# Editing an antibody Fv against an EfeO-type cupredoxin-like protein

The target was an EfeO-type cupredoxin-like domain-containing protein from Actinophytocola sp.

Target (residues unprefixed): MAGCGAESTNTPGTTSDASSSPTGETDAASAAAVSFTVEGGERVSGPEQIDVAVGETVAIEVTSDTADEVHVHGYNKTVALPPGEPATLEFDAAIAGVWEIELHDSGALLTELRVTP

Starting Fv (heavy chain H: and light chain L:, each numbered sequentially): VH: DVQLQESGPSLVKPSQTLSLTCSVTGDTIKSARWSWIRKFPGNRLEYMGYVKSDGSAYYNPSLKSRISITRDTSKNQYYLDLNSVTTEDTATYYCANYSLSYWGQGTLVTVSA VL: DIVLTQSPATLSVTPGNSVSLSCRASQSVVEELHWYQQKSHESPRLLIKFADTLESGIPSRFSGSGSGTDFTLSINSVETEDFGMYFCQQYFFHPFTFGGGTKLEIK

All structures and outcomes here were computed predictions, untested by experiment.

## Candidate 1: L:Y91→N

In CDR-L3, L:Y91 lay against the target's H71, H73, E102 and H104 and hydrogen-bonded to E102. The change to asparagine seemed to hurt predicted binding badly.

No reliable pose emerged, and the starting design remained the parent. Asparagine can form hydrogen bonds, but probably lacked the reach and broad ring needed to span this histidine cluster.

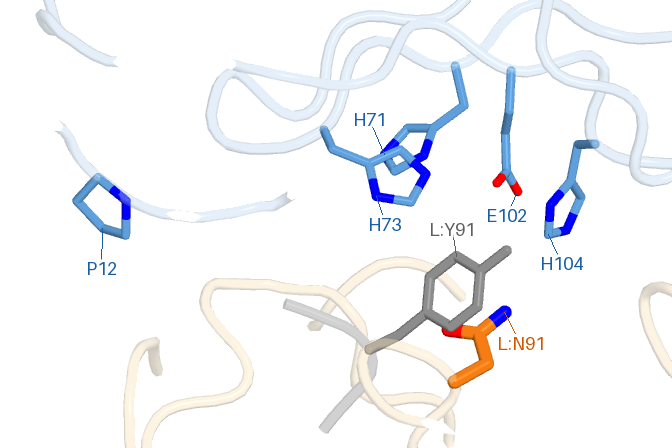
L:Y91→N, with the old side chain in gray, the new one in orange, and target residues including H71, H73, E102 and H104 in blue. Here and below, any dashes link polar atoms that lie close in one sampled model; the description keeps to bonds found in a majority of the models.

## Candidate 2: H:R33→L, L:F50→S, L:H94→T

H:R33 in CDR-H1 formed salt bridges with E100 and E102 and hydrogen bonds with the G107 backbone. L:F50 in CDR-L2 rested on H71 and H104, while L:H94 in CDR-L3 had no consistent partner. What these edits produced was much weaker predicted binding.

The Fv could not be placed with confidence. Losing a positive charge beside the glutamates was a plausible cause, but the three effects could not be separated.

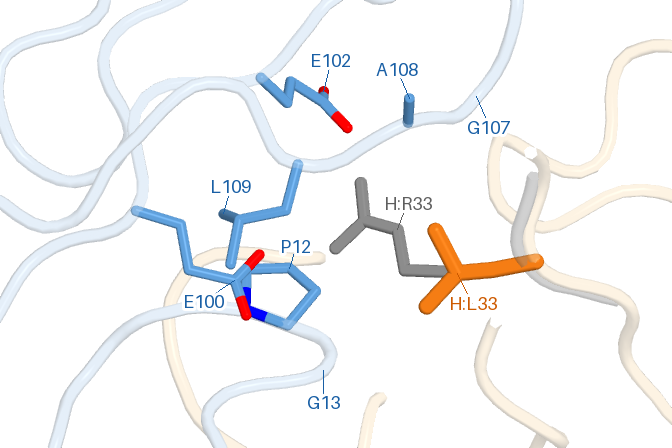
H:R33→L, overlaid on the parent's pose near target E100, E102 and G107.

## Candidate 3: L:F50→Y

This edit added a hydroxyl to the ring resting on H71 and H104. Following it, the target was expected to be bound less well than by the parent.

The tyrosine hydrogen-bonded to both histidines and contacted H71, N76 and T78. The pose shifted, bringing L:E31 against N76 and L:F93 against S8, while L:E32 lost its hydrogen bond to H73 and its packing against H71 and N76. Accommodating the hydroxyl apparently cost more than the new bonds returned.

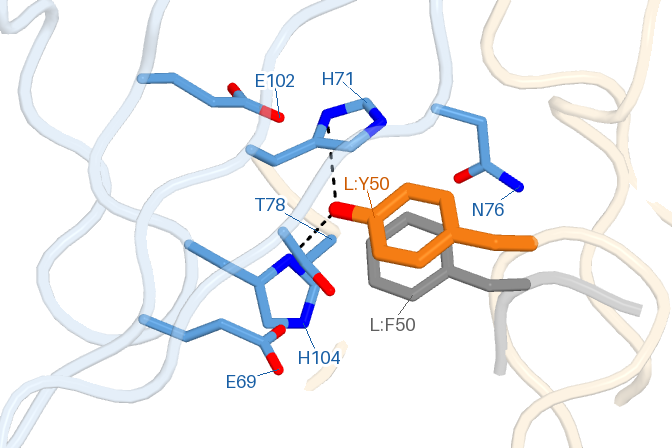
L:F50→Y with target H71, N76, T78 and H104.

## Candidate 4: L:F50→H

The same phenylalanine, beside H71 and H104, became histidine. With this edit, the modelled complex seemed far more loosely bound.

No dependable pose was found. Together with the tyrosine result, this suggested that the site favored a nonpolar ring, and that aromatic character alone was insufficient.

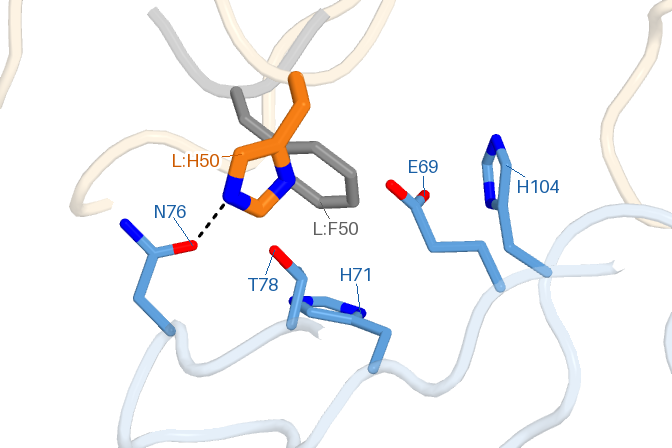
L:F50→H near target E69, H71 and H104.

## Candidate 5: H:A32→F, L:E32→D, L:F93→L

H:A32 in CDR-H1 touched G107, and L:F93 in CDR-L3 touched N10. L:E32 in CDR-L1 lay against N76 and hydrogen-bonded to H71, H73 and the G74 backbone. The combined change seemed to damage predicted binding severely.

There was no trustworthy pose to inspect. The shorter aspartate may have fallen short of its partners, or phenylalanine may have crowded G107, but no edit was isolated.

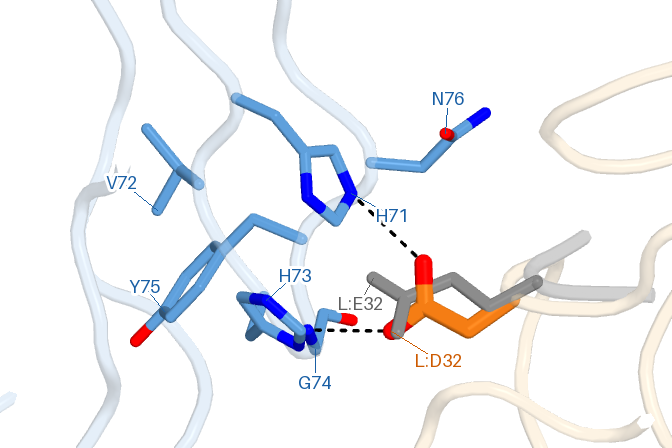
L:E32→D with target H71, H73, G74 and N76.

## Candidate 6: L:K49→F

The framework residue L:K49 formed a salt bridge with E69. What phenylalanine produced here was far weaker computed binding.

The complex had no convincing arrangement. A rigid, nonpolar ring may have fitted poorly beside the acidic E69, although this edit could not distinguish the arrival of the ring from the loss of the bridge.

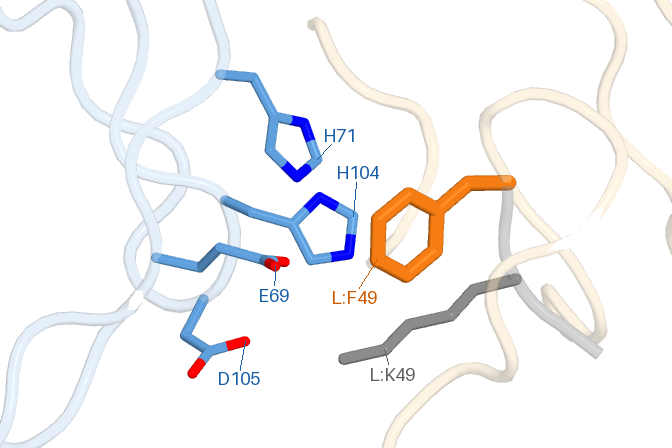
L:K49→F near target E69, H71, H104 and D105.

## Candidate 7: L:F93→G

Glycine removed the side chain that had leaned on N10. Following this edit, the target was predicted to be bound about as well as by the parent, which was retained.

L:G93 only grazed N10. In a shifted pose, H:Y98 gained a hydrogen bond to E100 and L:K49 lost its bridge to E69. These changes may have offset each other, and neither the ring nor that bridge appeared indispensable.

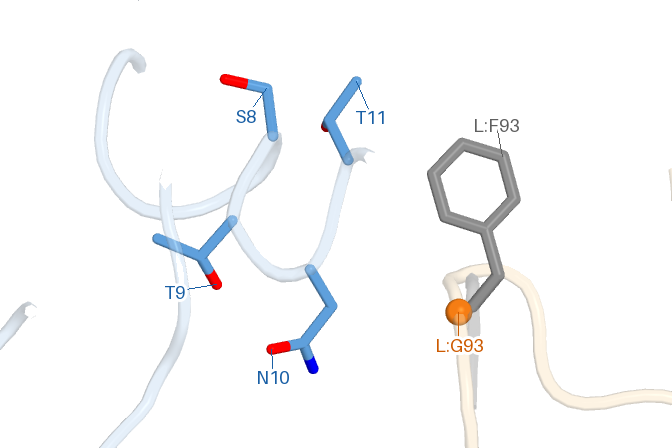
L:F93→G beside target S8, T9, N10 and T11.

## Candidate 8: L:F92→V

L:F92 in CDR-L3 sat against G74 and W99. With valine there, the modelled complex seemed more tightly bound, and this candidate became the parent.

The backbone of L:V92 hydrogen-bonded to N10. As the pose moved, H:Y98 settled against E100 and hydrogen-bonded to it, and L:F93 reached P12. The bond from L:E32 to H73 and the bridge from L:K49 to E69 were lost. The smaller side chain probably let the Fv seat itself more favorably overall.

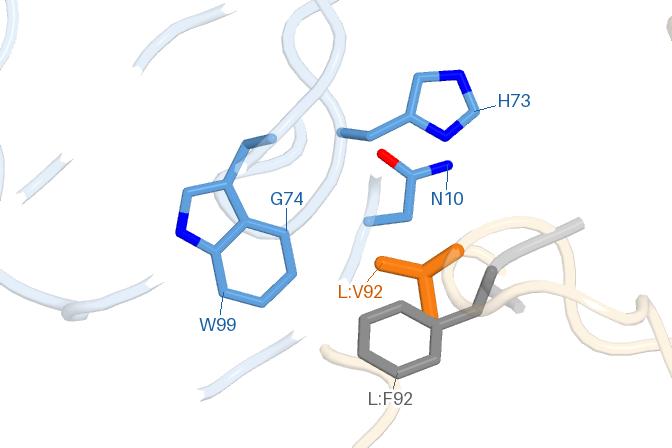
L:F92→V with target N10, H73, G74 and W99.

## Candidate 9: H:K30→T, L:V30→L, L:H94→D

In the new parent, H:K30 in CDR-H1 had no stable contact, L:V30 in CDR-L1 touched G74, and L:H94 brushed S8, T9, N10 and E100. The triple change seemed to hurt predicted binding greatly.

H:T30 stayed free, L:L30 still met G74, and L:D94 skimmed only T9. H:Y98 lost its hold on E100 and L:E32 its packing against H71, although the E69 bridge returned and hydrogen bonds formed to G41 and N76. Repulsion between the aspartate and E100 was one possible cause.

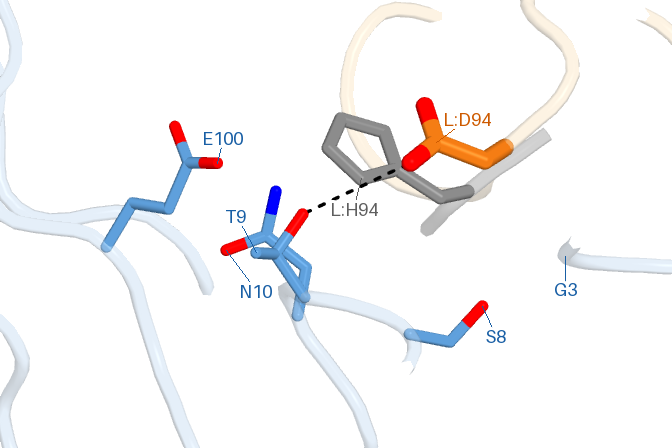
L:H94→D near target S8, T9, N10 and E100.

## Candidate 10: L:H94→S

Here L:H94, lightly touching S8, T9, N10 and E100, was edited alone. What serine produced was much weaker predicted binding.

It kept faint contact with T9 and N10, a modest change that did not explain so large a loss. The position's sensitivity did suggest that L:H94→D had contributed to the previous result.

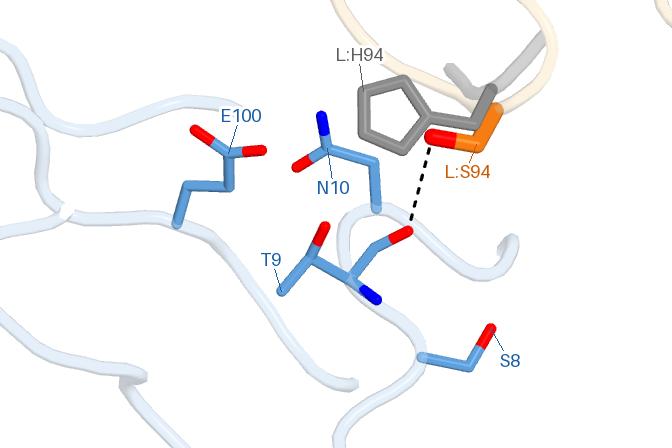
L:H94→S near target S8, T9, N10 and E100.

## Candidate 11: H:Y58→H, H:Y59→S, L:V92→T

In CDR-H2, H:Y58 grazed S8 and H:Y59 had no regular partner, while L:V92 bonded to N10 through its backbone. Following these edits, the target was expected to be bound better than by the parent, and all three were carried forward.

H:H58 brushed E7, H:S59 remained unengaged, and L:T92 lightly touched N10, H73, G74 and W99. Threonine resembles valine in shape and may have suited the polar surroundings, but these contacts neither explained the gain nor singled out an edit.

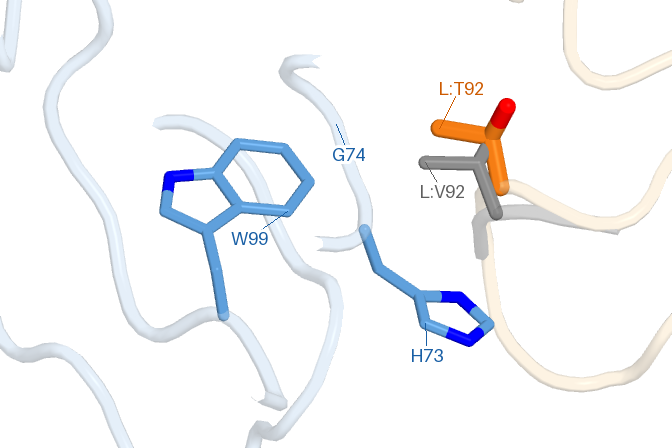
L:V92→T beside target H73, G74 and W99.

## Candidate 12: H:S99→T, L:F50→N, L:F93→Y

H:S99 in CDR-H3 just reached H104, L:F50 covered H71 and H104, and L:F93 now lay against P12 and W99. With the three edits, the computed complex seemed much more loosely bound.

Its geometry was uncertain. Given the earlier polar replacements of L:F50, asparagine was a reasonable suspect, though an unproven one.

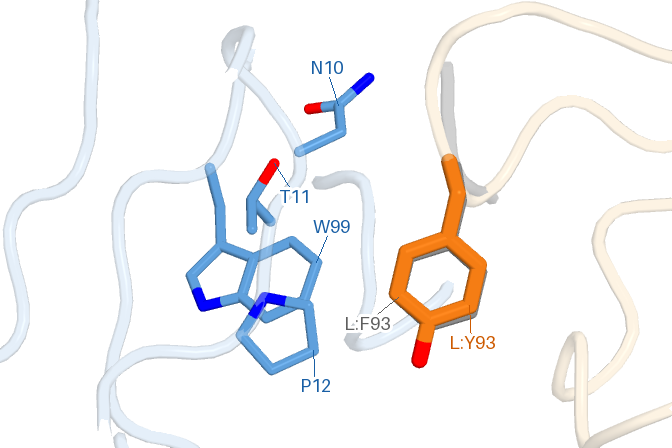
L:F93→Y with target N10, T11, P12 and W99.

## Candidate 13: H:A32→R, H:R33→K, L:F93→Y

H:A32 touched G107, and L:F93 met P12 and W99. H:R33 bridged to E100 and E102, bonded to the G107 backbone and lay along L109. This change seemed to weaken predicted binding sharply.

No credible pose resulted, despite the added positive charge. Lysine may have failed to reproduce the hydrogen bonds of arginine's flat guanidinium group, or H:R32 may have been too bulky. A contribution from the tyrosine could not be excluded.

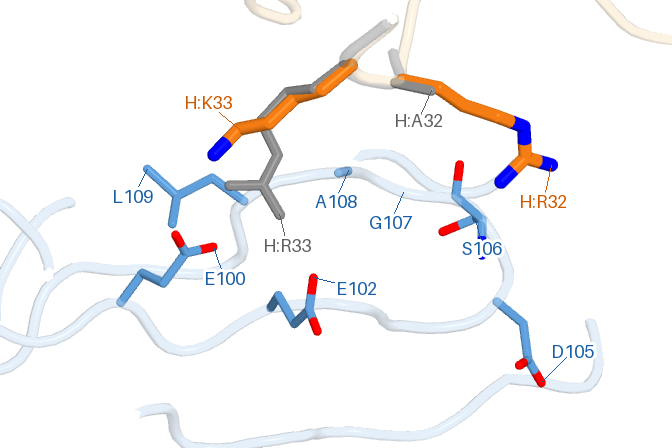
H:R33→K and H:A32→R, overlaid on the parent's pose near target E100, E102, G107 and L109.

## Candidate 14: H:Y98→K

H:Y98 in CDR-H3 rested against E100 and hydrogen-bonded to it. What lysine produced was weaker modelled binding.

Yet H:K98 formed salt bridges with E100 and E102, and hydrogen bonds appeared from H:Y50 to E100 and from L:H94 to N10. Charged groups must shed water to pair, and H:R33 already engaged these glutamates, so the new bridges perhaps could not repay the loss of the ring.

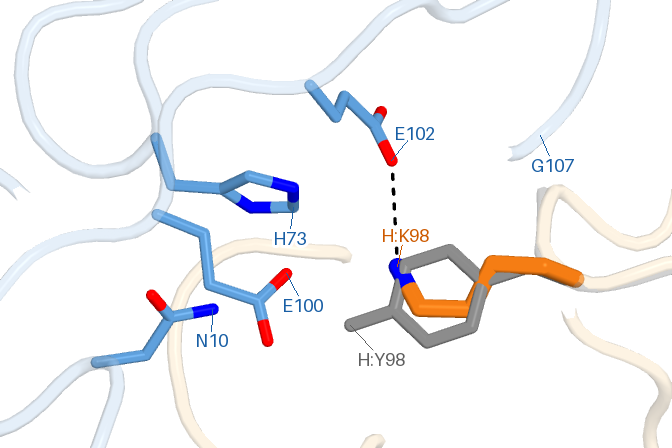
H:Y98→K with target E100, E102 and G107.

## Candidate 15: H:K30→T

H:K30 had no lasting contact with the target. Following its replacement by threonine, the target was predicted to be bound about as well as by the parent, and the edit was not kept.

Threonine found no partner either. Although the parent had changed since candidate 9, this pointed to the light-chain edits as the source of that loss.

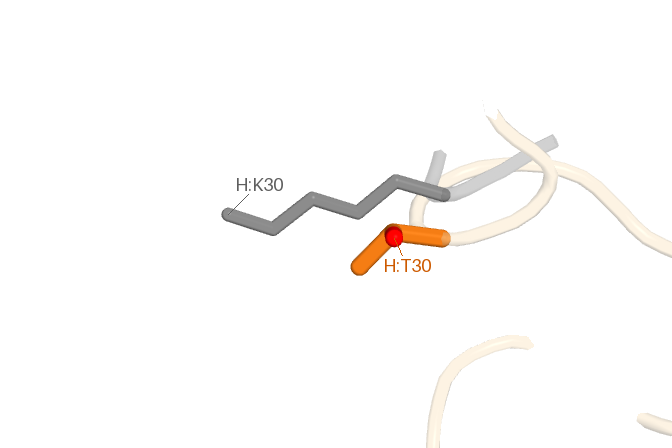
H:K30→T, with no target residue close enough to be drawn.

## Candidate 16: H:H58→R

H:H58 made only glancing contact with E7. With arginine there, the modelled complex seemed about as tightly bound, and the parent stood.

H:R58 brushed S8 and T9 and formed no salt bridge with E7. The position was probably too peripheral for the added charge to matter.

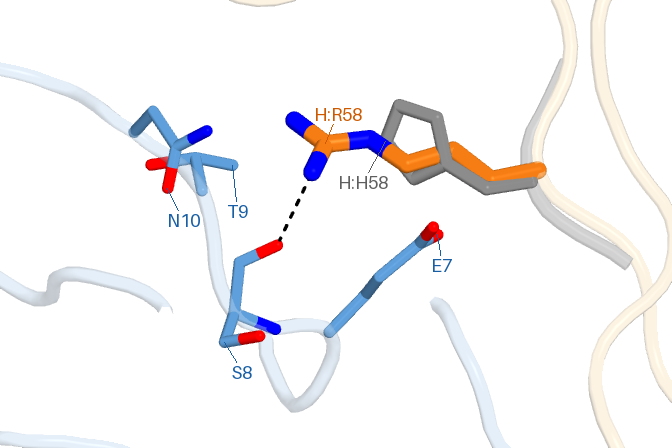
H:H58→R beside target E7, S8, T9 and N10.

## Candidate 17: H:Y98→E, L:Y91→Q, L:F93→Y

H:Y98 held E100, L:Y91 spanned the histidine cluster with hydrogen bonds to H73 and E102, and L:F93 contacted P12 and W99. The combined change seemed to cut predicted binding drastically.

No pose could be trusted. Glutamate likely repelled E100, and glutamine, like asparagine earlier, lacked the ring of L:Y91. L:F93→Y never appeared alone, so its own effect remained unknown.

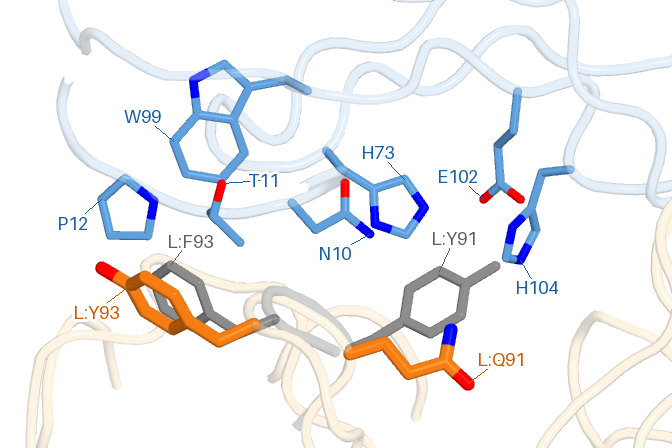
L:F93→Y and L:Y91→Q, overlaid on the parent's pose near target P12, H73, W99, E102 and H104.

## Candidate 18: H:Y98→S

This edit kept a hydroxyl but removed the ring that lay against E100. What it produced was weaker predicted binding.

H:S98 merely grazed G107. H:Y50 and L:H94 took up hydrogen bonds to E100, and L:H94 settled against T9. As with lysine, new polar contacts apparently could not replace tyrosine's combination of reach and packing.

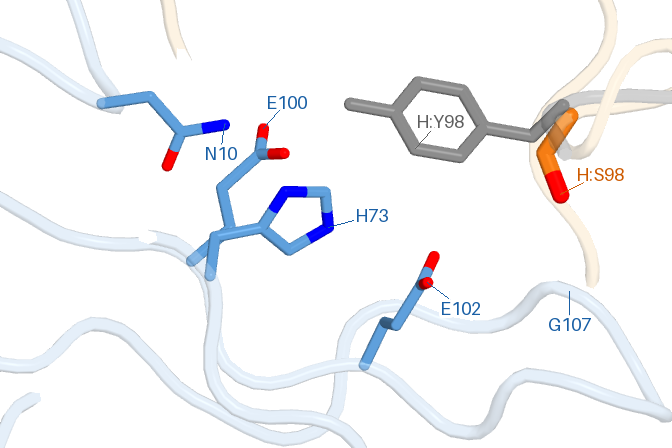
H:Y98→S with target E100, E102 and G107.

## The final design: H:Y58→H, H:Y59→S, L:F92→T

Candidate 11 was the best overall, with a confidently modelled interface and far better predicted binding than the start.

Final Fv: VH: DVQLQESGPSLVKPSQTLSLTCSVTGDTIKSARWSWIRKFPGNRLEYMGYVKSDGSAHSNPSLKSRISITRDTSKNQYYLDLNSVTTEDTATYYCANYSLSYWGQGTLVTVSA VL: DIVLTQSPATLSVTPGNSVSLSCRASQSVVEELHWYQQKSHESPRLLIKFADTLESGIPSRFSGSGSGTDFTLSINSVETEDFGMYFCQQYTFHPFTFGGGTKLEIK

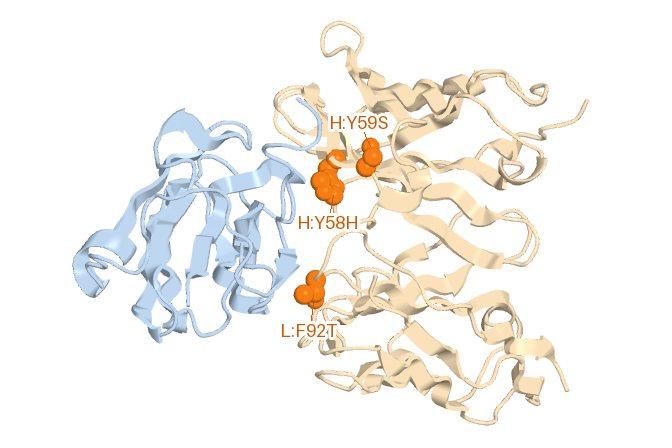
The whole final complex, with the target in pale blue, the binder in pale orange, and side chains that differ from the start as orange spheres.

## What the predictions favored

On the target's histidine cluster, the predictions favored phenylalanine at L:50 against H71 and H104, and tyrosine at L:91 reaching through to E102. Beside E100 they favored tyrosine at H:98, which supplied both packing and a hydrogen bond.

The best design also kept arginine at H:33 across E100, E102 and the G107 backbone, a small alanine at H:32, and glutamate at L:32 bonding to H71, G74 and N76. These preferences were less certain, because those positions were edited only in combination.

In CDR-L3, the predictions favored a compact, branched valine or threonine at L:92 and histidine at L:94, near N10. H:30 and H:58 tolerated the replacements tried, as L:93 tolerated glycine in the starting design.

The edits to avoid were polar replacements at L:50, loss of the ring at L:91 or H:98, serine at L:94, and phenylalanine in place of lysine at L:49. Extra hydrogen bonds or salt bridges did not improve predicted binding when they came from replacing a well-fitted aromatic side chain.